Researcher: The target is a PPC domain-containing DNA-binding protein from an unclassified Chryseobacterium, possibly just one domain of it.

Target sequence: MNLQFFTGNLWYAQKIENTYIVSVNEEENILRGLSDFLKTQEIKSGKISGIGYLSEVVIRYFDPASQKQVDHILNGLVELSEISGNISEINGKPMLYLRINLNIDGYTTLTGQLLDAKVCGKAEFFVHPPEGSIINFKNKILNVNMNNWSCS

Starting antibody Fv, numbered sequentially along each chain: VH: QVQLQQSGAELAKPGASVNLSCKASGYTDTDSPFHWVKQRPGQGLEWIGYINEEFGFTSYNQQFKDKATLTADKSSSTAYMQLSRLTYEDSSVYYCARNLGKKGSPAGFMNVWGTGTTVTVSS VL: DVLMTQIPLSLPVSLGDQASISCRSSQNFSTSSRKIRIEWYLQKPGQSPKLLIYKVSKRFSGVPDRFSGSGSGTDFTLKISRVEAEDLGVYYCFQANPLPLTFGSGTKLEIK

Co-folded model of the target and the binder:
């Protein structure tokens, strides 16, 4: 098994085969940590998933009461969160599209697009770069009005 | 010392657009978003929105969503706001502000403010 | 959107008086899963706003201890124990959760 280790100012990473396991340091912004990691390893596209304890989460979700996409800040400690998404190359730079599942007050799961968060405790991400670039796929899908979709 | 340097006063006609800039200098925390705030003459403060310069993520006050467009250039530590389809109601001082710290936070704590840019819309 | 209502809109005082400014939110912030993010800003004539109080009651660095913040739920208060000339200006409360972020209408502290 070929193990490689990397460190940055904001993160530590381990590479096994074609997969990186990235730990973003406590108290650091996860977008800044992941951005620095992707830049250092020259990764411009791929898949990403993660798990961690986060705080000051900014999430964009569909609110059924208002029938609109809304942005919300969750201040304070958020319990263990699951994150997944894609890394796509836009204009030569990596772009993250991340979705997050949050447990709120121990009873409610909130799901939406992750716009920002800080690490509170630990956060760990699996990054799997593909051979090619993923471009603009997210923008096509996200331009659809979710209120018009039907499950069939 | 962190400073926010805002672009100079703008005089524009109704229907035009203007571009405002806000450059951070000194110690800069790239995790912290740039906030924009409007103040009409003799009136209170209105939060317009913010932009996170890492990936350009924005959140807008709905009242400004069709009026203001926020962009940022991380390499120059500069945030921009374009105001479009100007009306007389857009005549205001526009401030940028940031949370100065080691950790990024989208929630307030705006401890560094620019001096403001005056936009005057007249025919 | 959270509406922040300030009372009074104008507060005339004599130097040395105690001053009290109220801010009421349209949303109750007393939840067990969230920290309350109420802030107070002072804007002196011709100047940019300055942060005074954050997290309801914490003074920002360099803010004199004559300033105190308090409150919970929907009701928040800024008190000045002895008003000085440098305290004159417009005070804004500000809620930093949820989005969009919103300012109160402002309270002008001025000399009688």
């Amino acid at each position: 098994m070929n193990l490689q280790f990397f460190t940055g100012n904001l993160w530590y990473a381990q590479k096994i085969e074609n997969t990186y396991i990235v730990s973003v340091n406590e108290e650091e912004n996860i977008l800044r940590g992941l951005s620095d990691f992707l830049k250092t390893q020259e990764i411009k596209s791929g898949k990403i998933s993660g798990i961690g304890y986060l705080s000051e989460v900014v999430i964009r979700y569909f609110d059924p009461a208002s029938q609109k996409q809304v942005d919300h800040i969750l201040n304070g400690l958020v319990e263990l969160s699951e994150i997944s998404g894609n890394i796509s190359e836009i204009n030569g730079k990596p772009m993250l599209y991340l979705r997050i599942n949050l447990n709120i007050d121990g009873y409610t799961t909130l799901t939406g697009q992750l716009l920002d968060a800080k690490v509170c405790g630990k956060a760990e991400f699996f990054v799997h770069p593909p051979e090619g670039s993923i471009i603009n796929f997210k923008n096509k899908i996200l331009n659809v009005n979710m209120n018009n979709w039907s499950c069939s | 010392q962190v400073q926010l340097q805002q672009s100079g006063a703008e005089l524009a006609k109704p229907g035009a657009s203007v571009n405002l800039s806000c450059k951070a200098s000194g110690y800069t925390d790239t995790d912290s978003p740039f906030h924009w705030v409007k103040q009409r003459p003799g009136q209170g403060l209105e939060w317009i929105g913010y932009i996170n310069e890492e990936f350009g993520f924005t959140s807008y006050n709905q009242q400004f969503k069709d009026k203001a467009t926020l962009t940022a250039d991380k390499s120059s530590s500069t945030a921009y706001m374009q105001l479009s389809r100007l009306t007389y109601e857009d005549s205001s001082v526009y401030y940028c502000a940031r949370n100065l710290g080691k950790k990024g936070s989208p929630a307030g704590f705006m401890n560094v403010w620019g001096t403001g840019t005056t936009v005057t819309v007249s025919s | 959107d959270v509406l922040m209502t300030q009372i009074p809109l104008s507060l005339p005082v004599s130097l040395g008086d105690q001053a009290s400014i109220s801010c009421r939110s349209s949303q109750n912030f007393s939840t067990s899963s969230r920290k309350i993010r109420i802030e107070w800003y002072l804007q002196k004539p011709g100047q940019s706003p300055k942060l005074l109080i954050y997290k309801v009651s914490k003074r920002f660095s360099g803010v004199p201890d004559r300033f105190s913040g308090s409150g919970s739920g929907t009701d928040f208060t800024l008190k000045i124990s002895r008003v000085e000339a440098e305290d004159l200006g417009v005070y804004y409360c500000f809620q930093a959760n949820p989005l969009p972020l919103t300012f109160g209408s402002g309270t002008k502290l001025e000399i009688k």

Modeller: Every structure and every effect on binding described here comes from computation, not from measurement.

Researcher: What happens when heavy Phe57, in CDR-H2, changes to Tyr?

Modeller: The mutant ranks far lower than the starting design. Phe57 rests against the target's Leu31 and Leu115, whereas with Tyr there is no reliable model of the complex. The only addition is a hydroxyl, which may be hard to accommodate among those nonpolar side chains.

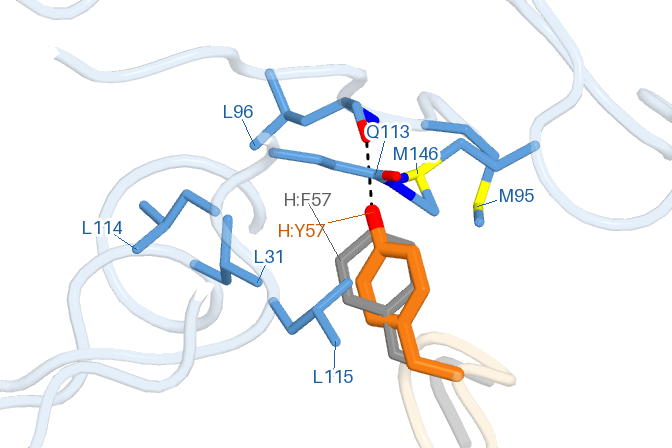
Heavy Phe57 to Tyr near target Leu31, Met95 and Leu115, with the old side chain gray, the new one orange and the target's residues blue. Dashes in these pictures mark polar contacts in a single prediction; the text goes by what most predictions agree on, which may be fewer bonds.

Researcher: And heavy Pro33 to Asn, in CDR-H1?

Modeller: That is predicted to be very damaging. Pro33 has no consistent contact with the target, and the mutant's placement is uncertain, so contacts don't explain it. Proline restricts the backbone and may help hold the loop in shape.

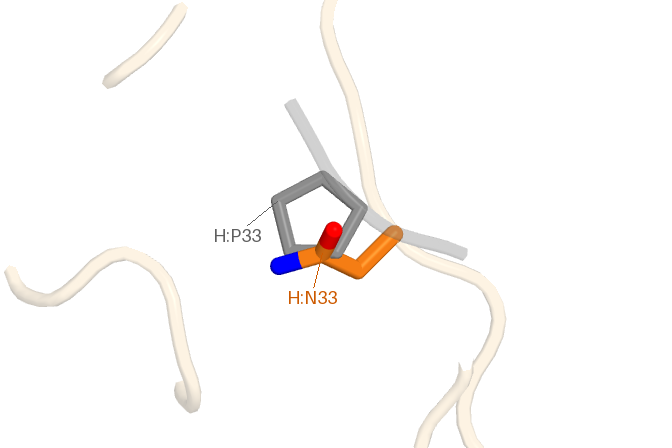
Heavy Pro33 to Asn, with no target residue near enough to draw.

Researcher: How does heavy Phe57 to Trp fare?

Modeller: It is predicted to bind far worse than the starting design. The fit against target Leu31 and Leu115 gives way to a complex that can't be modelled with confidence. Trp is bulkier and has a polar NH, so together with Tyr it suggests a site suited to a plain phenyl ring.

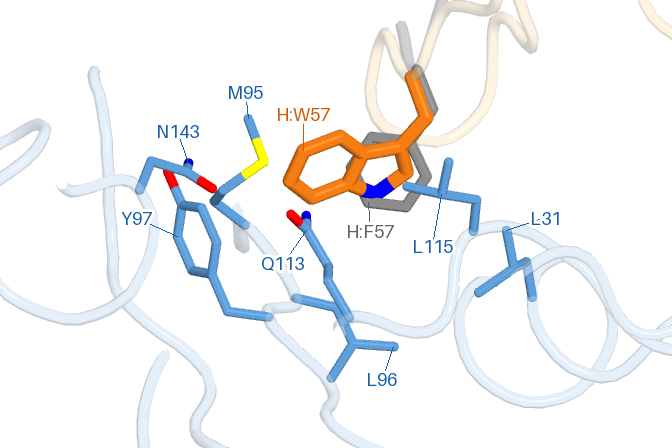
Heavy Phe57 to Trp, with target Leu31, Met95, Tyr97 and Leu115.

Researcher: What about light Arg37 to Tyr, in CDR-L1?

Modeller: This mutant ranks far worse. Arg37 forms a salt bridge with target Glu56 and lies against Asn75. Tyr yields no trustworthy bound arrangement, perhaps because a stiff, neutral ring offers neither the charge nor the flexible reach of Arg.

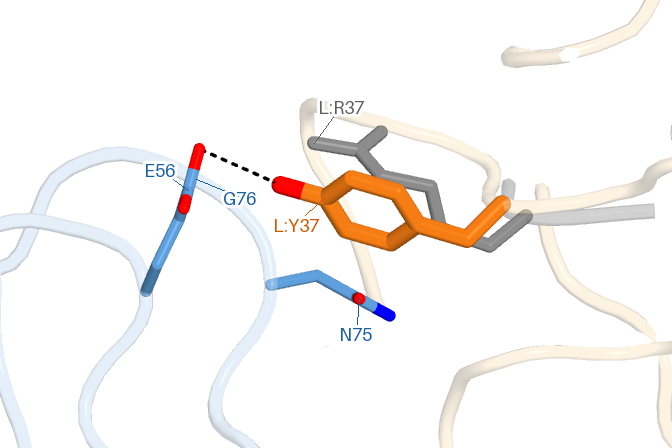
Light Arg37 to Tyr beside target Glu56, Asn75 and Gly76.

Researcher: What does heavy Tyr50 to Arg do, in CDR-H2?

Modeller: It ranks higher than the starting design and becomes the best design so far. Tyr50 only grazes target Val58, while Arg50 forms a salt bridge with Asp116, a strand residue that heavy Asn52 already hydrogen bonds to in the starting design. Heavy Ser105 loses its hydrogen bond to target Glu56, and heavy Pro106 its contact with Val58, but the new charge pair apparently outweighs both.

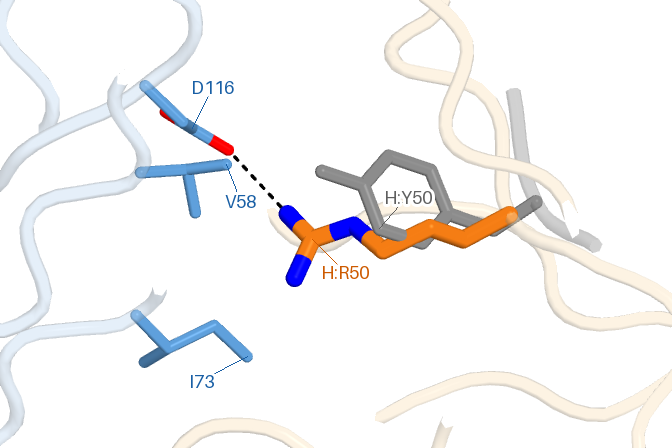
Heavy Tyr50 to Arg, with target Val58, Ile73 and Asp116.

Researcher: With Arg50 in place, what comes of heavy Ala107 to Leu, in CDR-H3?

Modeller: The change is predicted to be highly advantageous, and it is carried forward. Ala107 holds target Glu56 through a backbone hydrogen bond. Leu keeps that bond and adds side-chain contact with Glu56, Ile73 and Asn75, probably covering surface that a methyl group can't reach.

Nearby, heavy Ser105 regains its hydrogen bond to Glu56, and heavy Pro106 settles against Glu56 and Asp116. The light chain gives up a little, as its Arg34 leaves target Leu74 and its Asn97 leaves target Asn75.

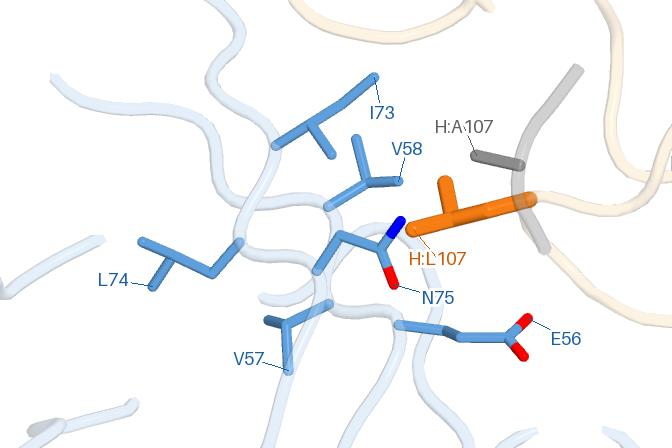
Heavy Ala107 to Leu among target Glu56, Val58, Ile73 and Asn75.

Researcher: How about heavy Phe55 to His, in CDR-H2?

Modeller: It ranks below the best design so far, which has Arg50 and Leu107. Phe55 spans target Leu31 and Ser35 on a helix and Met95 and Leu96 on a strand. His keeps the strand contacts and even hydrogen bonds to the Leu96 backbone, but no longer lies against the helix. The new bond seems not to make up for what the larger, less polar ring covers.

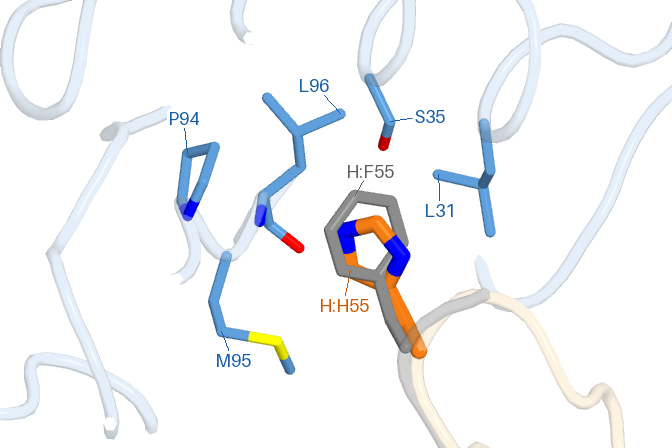
Heavy Phe55 to His, with target Leu31, Ser35, Met95 and Leu96.

Researcher: And heavy Thr58 to Phe, in the same loop?

Modeller: Binding is predicted to be far worse than for the best design so far. Thr58 makes a backbone hydrogen bond to target Arg60, and the mutant has no dependable position on the target. Phe could in principle make that bond too, so the contacts leave the cause open. Its bulk might disturb the loop.

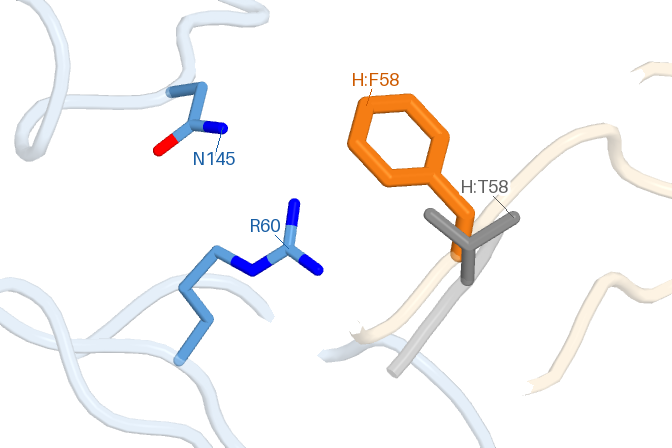
Heavy Thr58 to Phe near target Arg60 and Asn145.

Researcher: Where does light Arg34 to Tyr, in CDR-L1, come out?

Modeller: It ranks far lower than the best design so far. Arg34 lies against target Asn75, while Tyr sits on Leu74 instead. Light Lys35 loses its backbone-to-backbone hydrogen bond with Asn75, light Arg37 loses contact with that same residue, and the salt bridge from heavy Arg50 to target Asp116 disappears. Losses in both chains suggest that the ring shifts how the antibody sits.

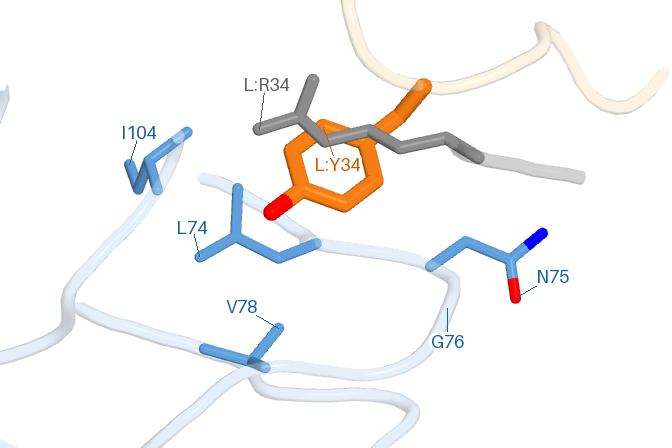
Light Arg34 to Tyr, with target Leu74, Asn75 and Ile104.

Researcher: What is the prediction for heavy Phe57 to His?

Modeller: The change is predicted to be very damaging to the best design so far. His stays against target Leu115 and hydrogen bonds to its backbone, but drops the contact Phe has with Leu31. Heavy Leu107 also loses its backbone hydrogen bond to target Glu56. Tyr, Trp and His all put a polar group on the ring, which this leucine-lined spot appears to disfavor.

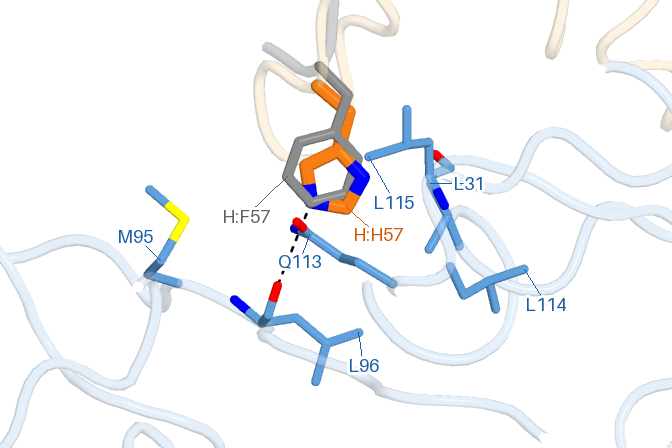
Heavy Phe57 to His near target Leu31, Met95 and Leu115.

Researcher: What if heavy Phe55 changes to Val?

Modeller: That mutant ranks far worse than the best design so far. Where Phe fits against target Leu31, Ser35, Met95 and Leu96, Val only brushes Leu31, Ser35 and Met95. The backbone hydrogen bond between heavy Leu107 and target Glu56 goes as well. Being nonpolar seems insufficient without the reach to fill the site.

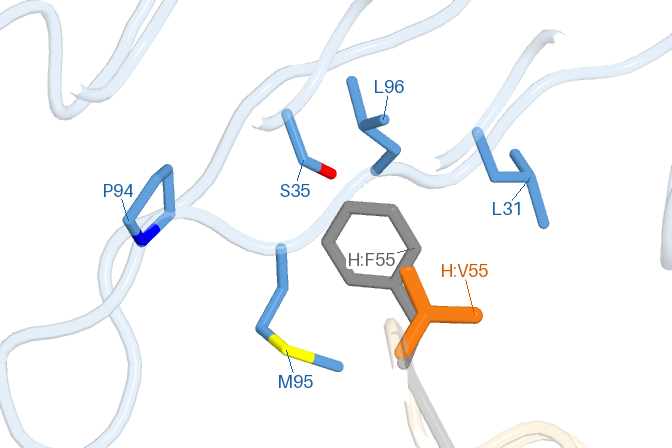
Heavy Phe55 to Val, with target Leu31, Ser35, Met95 and Leu96.

Researcher: And heavy Phe55 to Asp?

Modeller: It is predicted to bind far worse than the best design so far, and no convincing complex emerges. Asp would put a short, charged side chain where Phe meets target Leu31, Met95 and Leu96, and shedding water there is likely to be costly. His, the closest to Phe in shape, loses the least of these replacements.

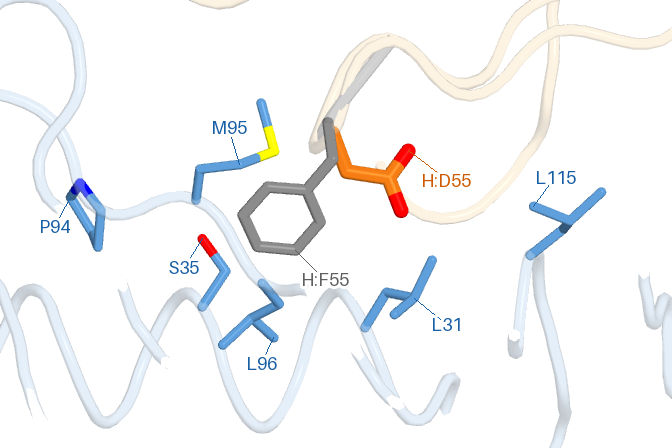
Heavy Phe55 to Asp, laid onto the earlier design's pose, with target Leu31, Ser35, Met95 and Leu96.

Researcher: How does light Arg37 to Asn compare?

Modeller: It ranks lower than the best design so far. In that design Arg37 rests on target Asn75, which the shorter Asn hardly reaches. Heavy Ser105 and Pro106 lose their contacts with target Glu56, and heavy Asp31 moves off Arg32.

There are gains too: heavy Asp31 forms a salt bridge with target Lys118, and backbone hydrogen bonds link heavy Ser105 to Lys118 and heavy Thr30 to Arg32. They apparently don't compensate. As with Tyr, a long, positive side chain seems to suit the area around Glu56 and Asn75 better.

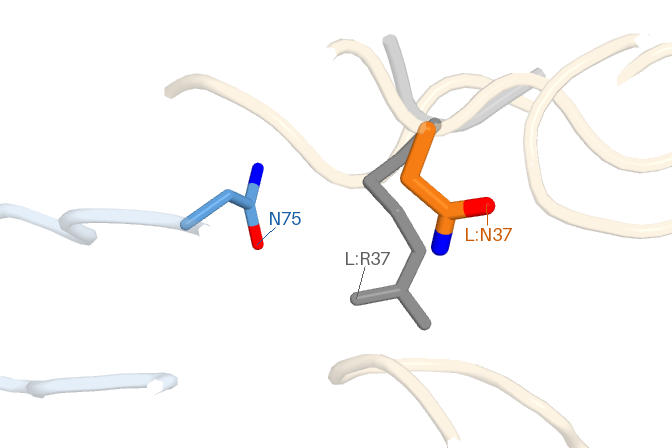
Light Arg37 to Asn beside target Asn75.

Researcher: What about light Pro98 to Tyr, in CDR-L3?

Modeller: The mutant ranks higher than the best design so far and takes its place. Pro98 has no consistent target contact, Tyr only skims target Ile73, and light Asn97 loses its own contact with Ile73. That doesn't explain the gain, though replacing proline might let the loop settle differently.

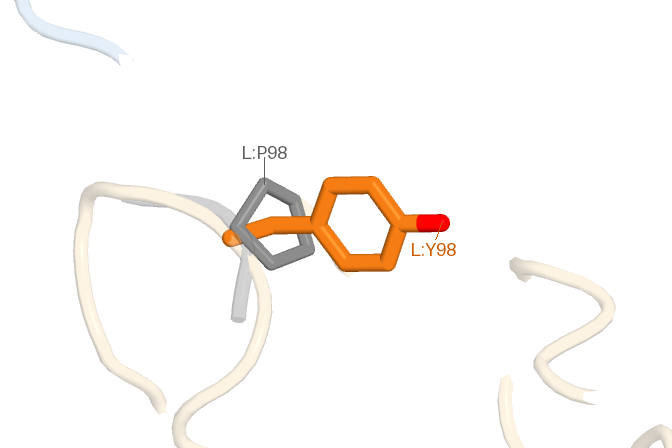
Light Pro98 to Tyr, with no target residue close enough to be shown.

Researcher: Which design is best overall?

Modeller: The one combining heavy Tyr50 to Arg, heavy Ala107 to Leu and light Pro98 to Tyr. It ranks far better than the starting design, and its interface is predicted with confidence.

Final sequence: VH: QVQLQQSGAELAKPGASVNLSCKASGYTDTDSPFHWVKQRPGQGLEWIGRINEEFGFTSYNQQFKDKATLTADKSSSTAYMQLSRLTYEDSSVYYCARNLGKKGSPLGFMNVWGTGTTVTVSS VL: DVLMTQIPLSLPVSLGDQASISCRSSQNFSTSSRKIRIEWYLQKPGQSPKLLIYKVSKRFSGVPDRFSGSGSGTDFTLKISRVEAEDLGVYYCFQANYLPLTFGSGTKLEIK

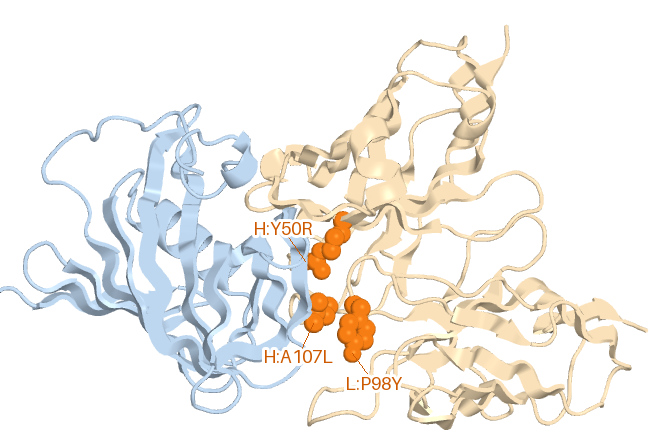
The whole final complex, with the target pale blue, the binder pale orange and the side chains that differ from the start as orange spheres.

Researcher: So what does this target want from a binder?

Modeller: The predictions favor Phe at both heavy 55 and heavy 57, covering the nonpolar patch of target Leu31, Met95, Leu96 and Leu115. They favor positive partners for the acidic strand residues, with heavy Arg50 at Asp116 and light Arg37 at Glu56, although the latter salt bridge is not present in every model. At heavy 107 they prefer Leu to Ala, reaching target Ile73 and Asn75 while keeping the backbone bond to Glu56.

They also favor keeping light Arg34, which hydrogen bonds to target His72 in the final model, along with heavy Thr58 and heavy Pro33. Tyr is preferred at light 98, for reasons that remain unclear.

They argue against smaller or more polar side chains at heavy 55, rings bearing polar groups at heavy 57, Phe at heavy 58, and Tyr in place of light Arg34 or Arg37. On the nonpolar patch, an extra hydrogen bond is not predicted to repay the loss of a close fit.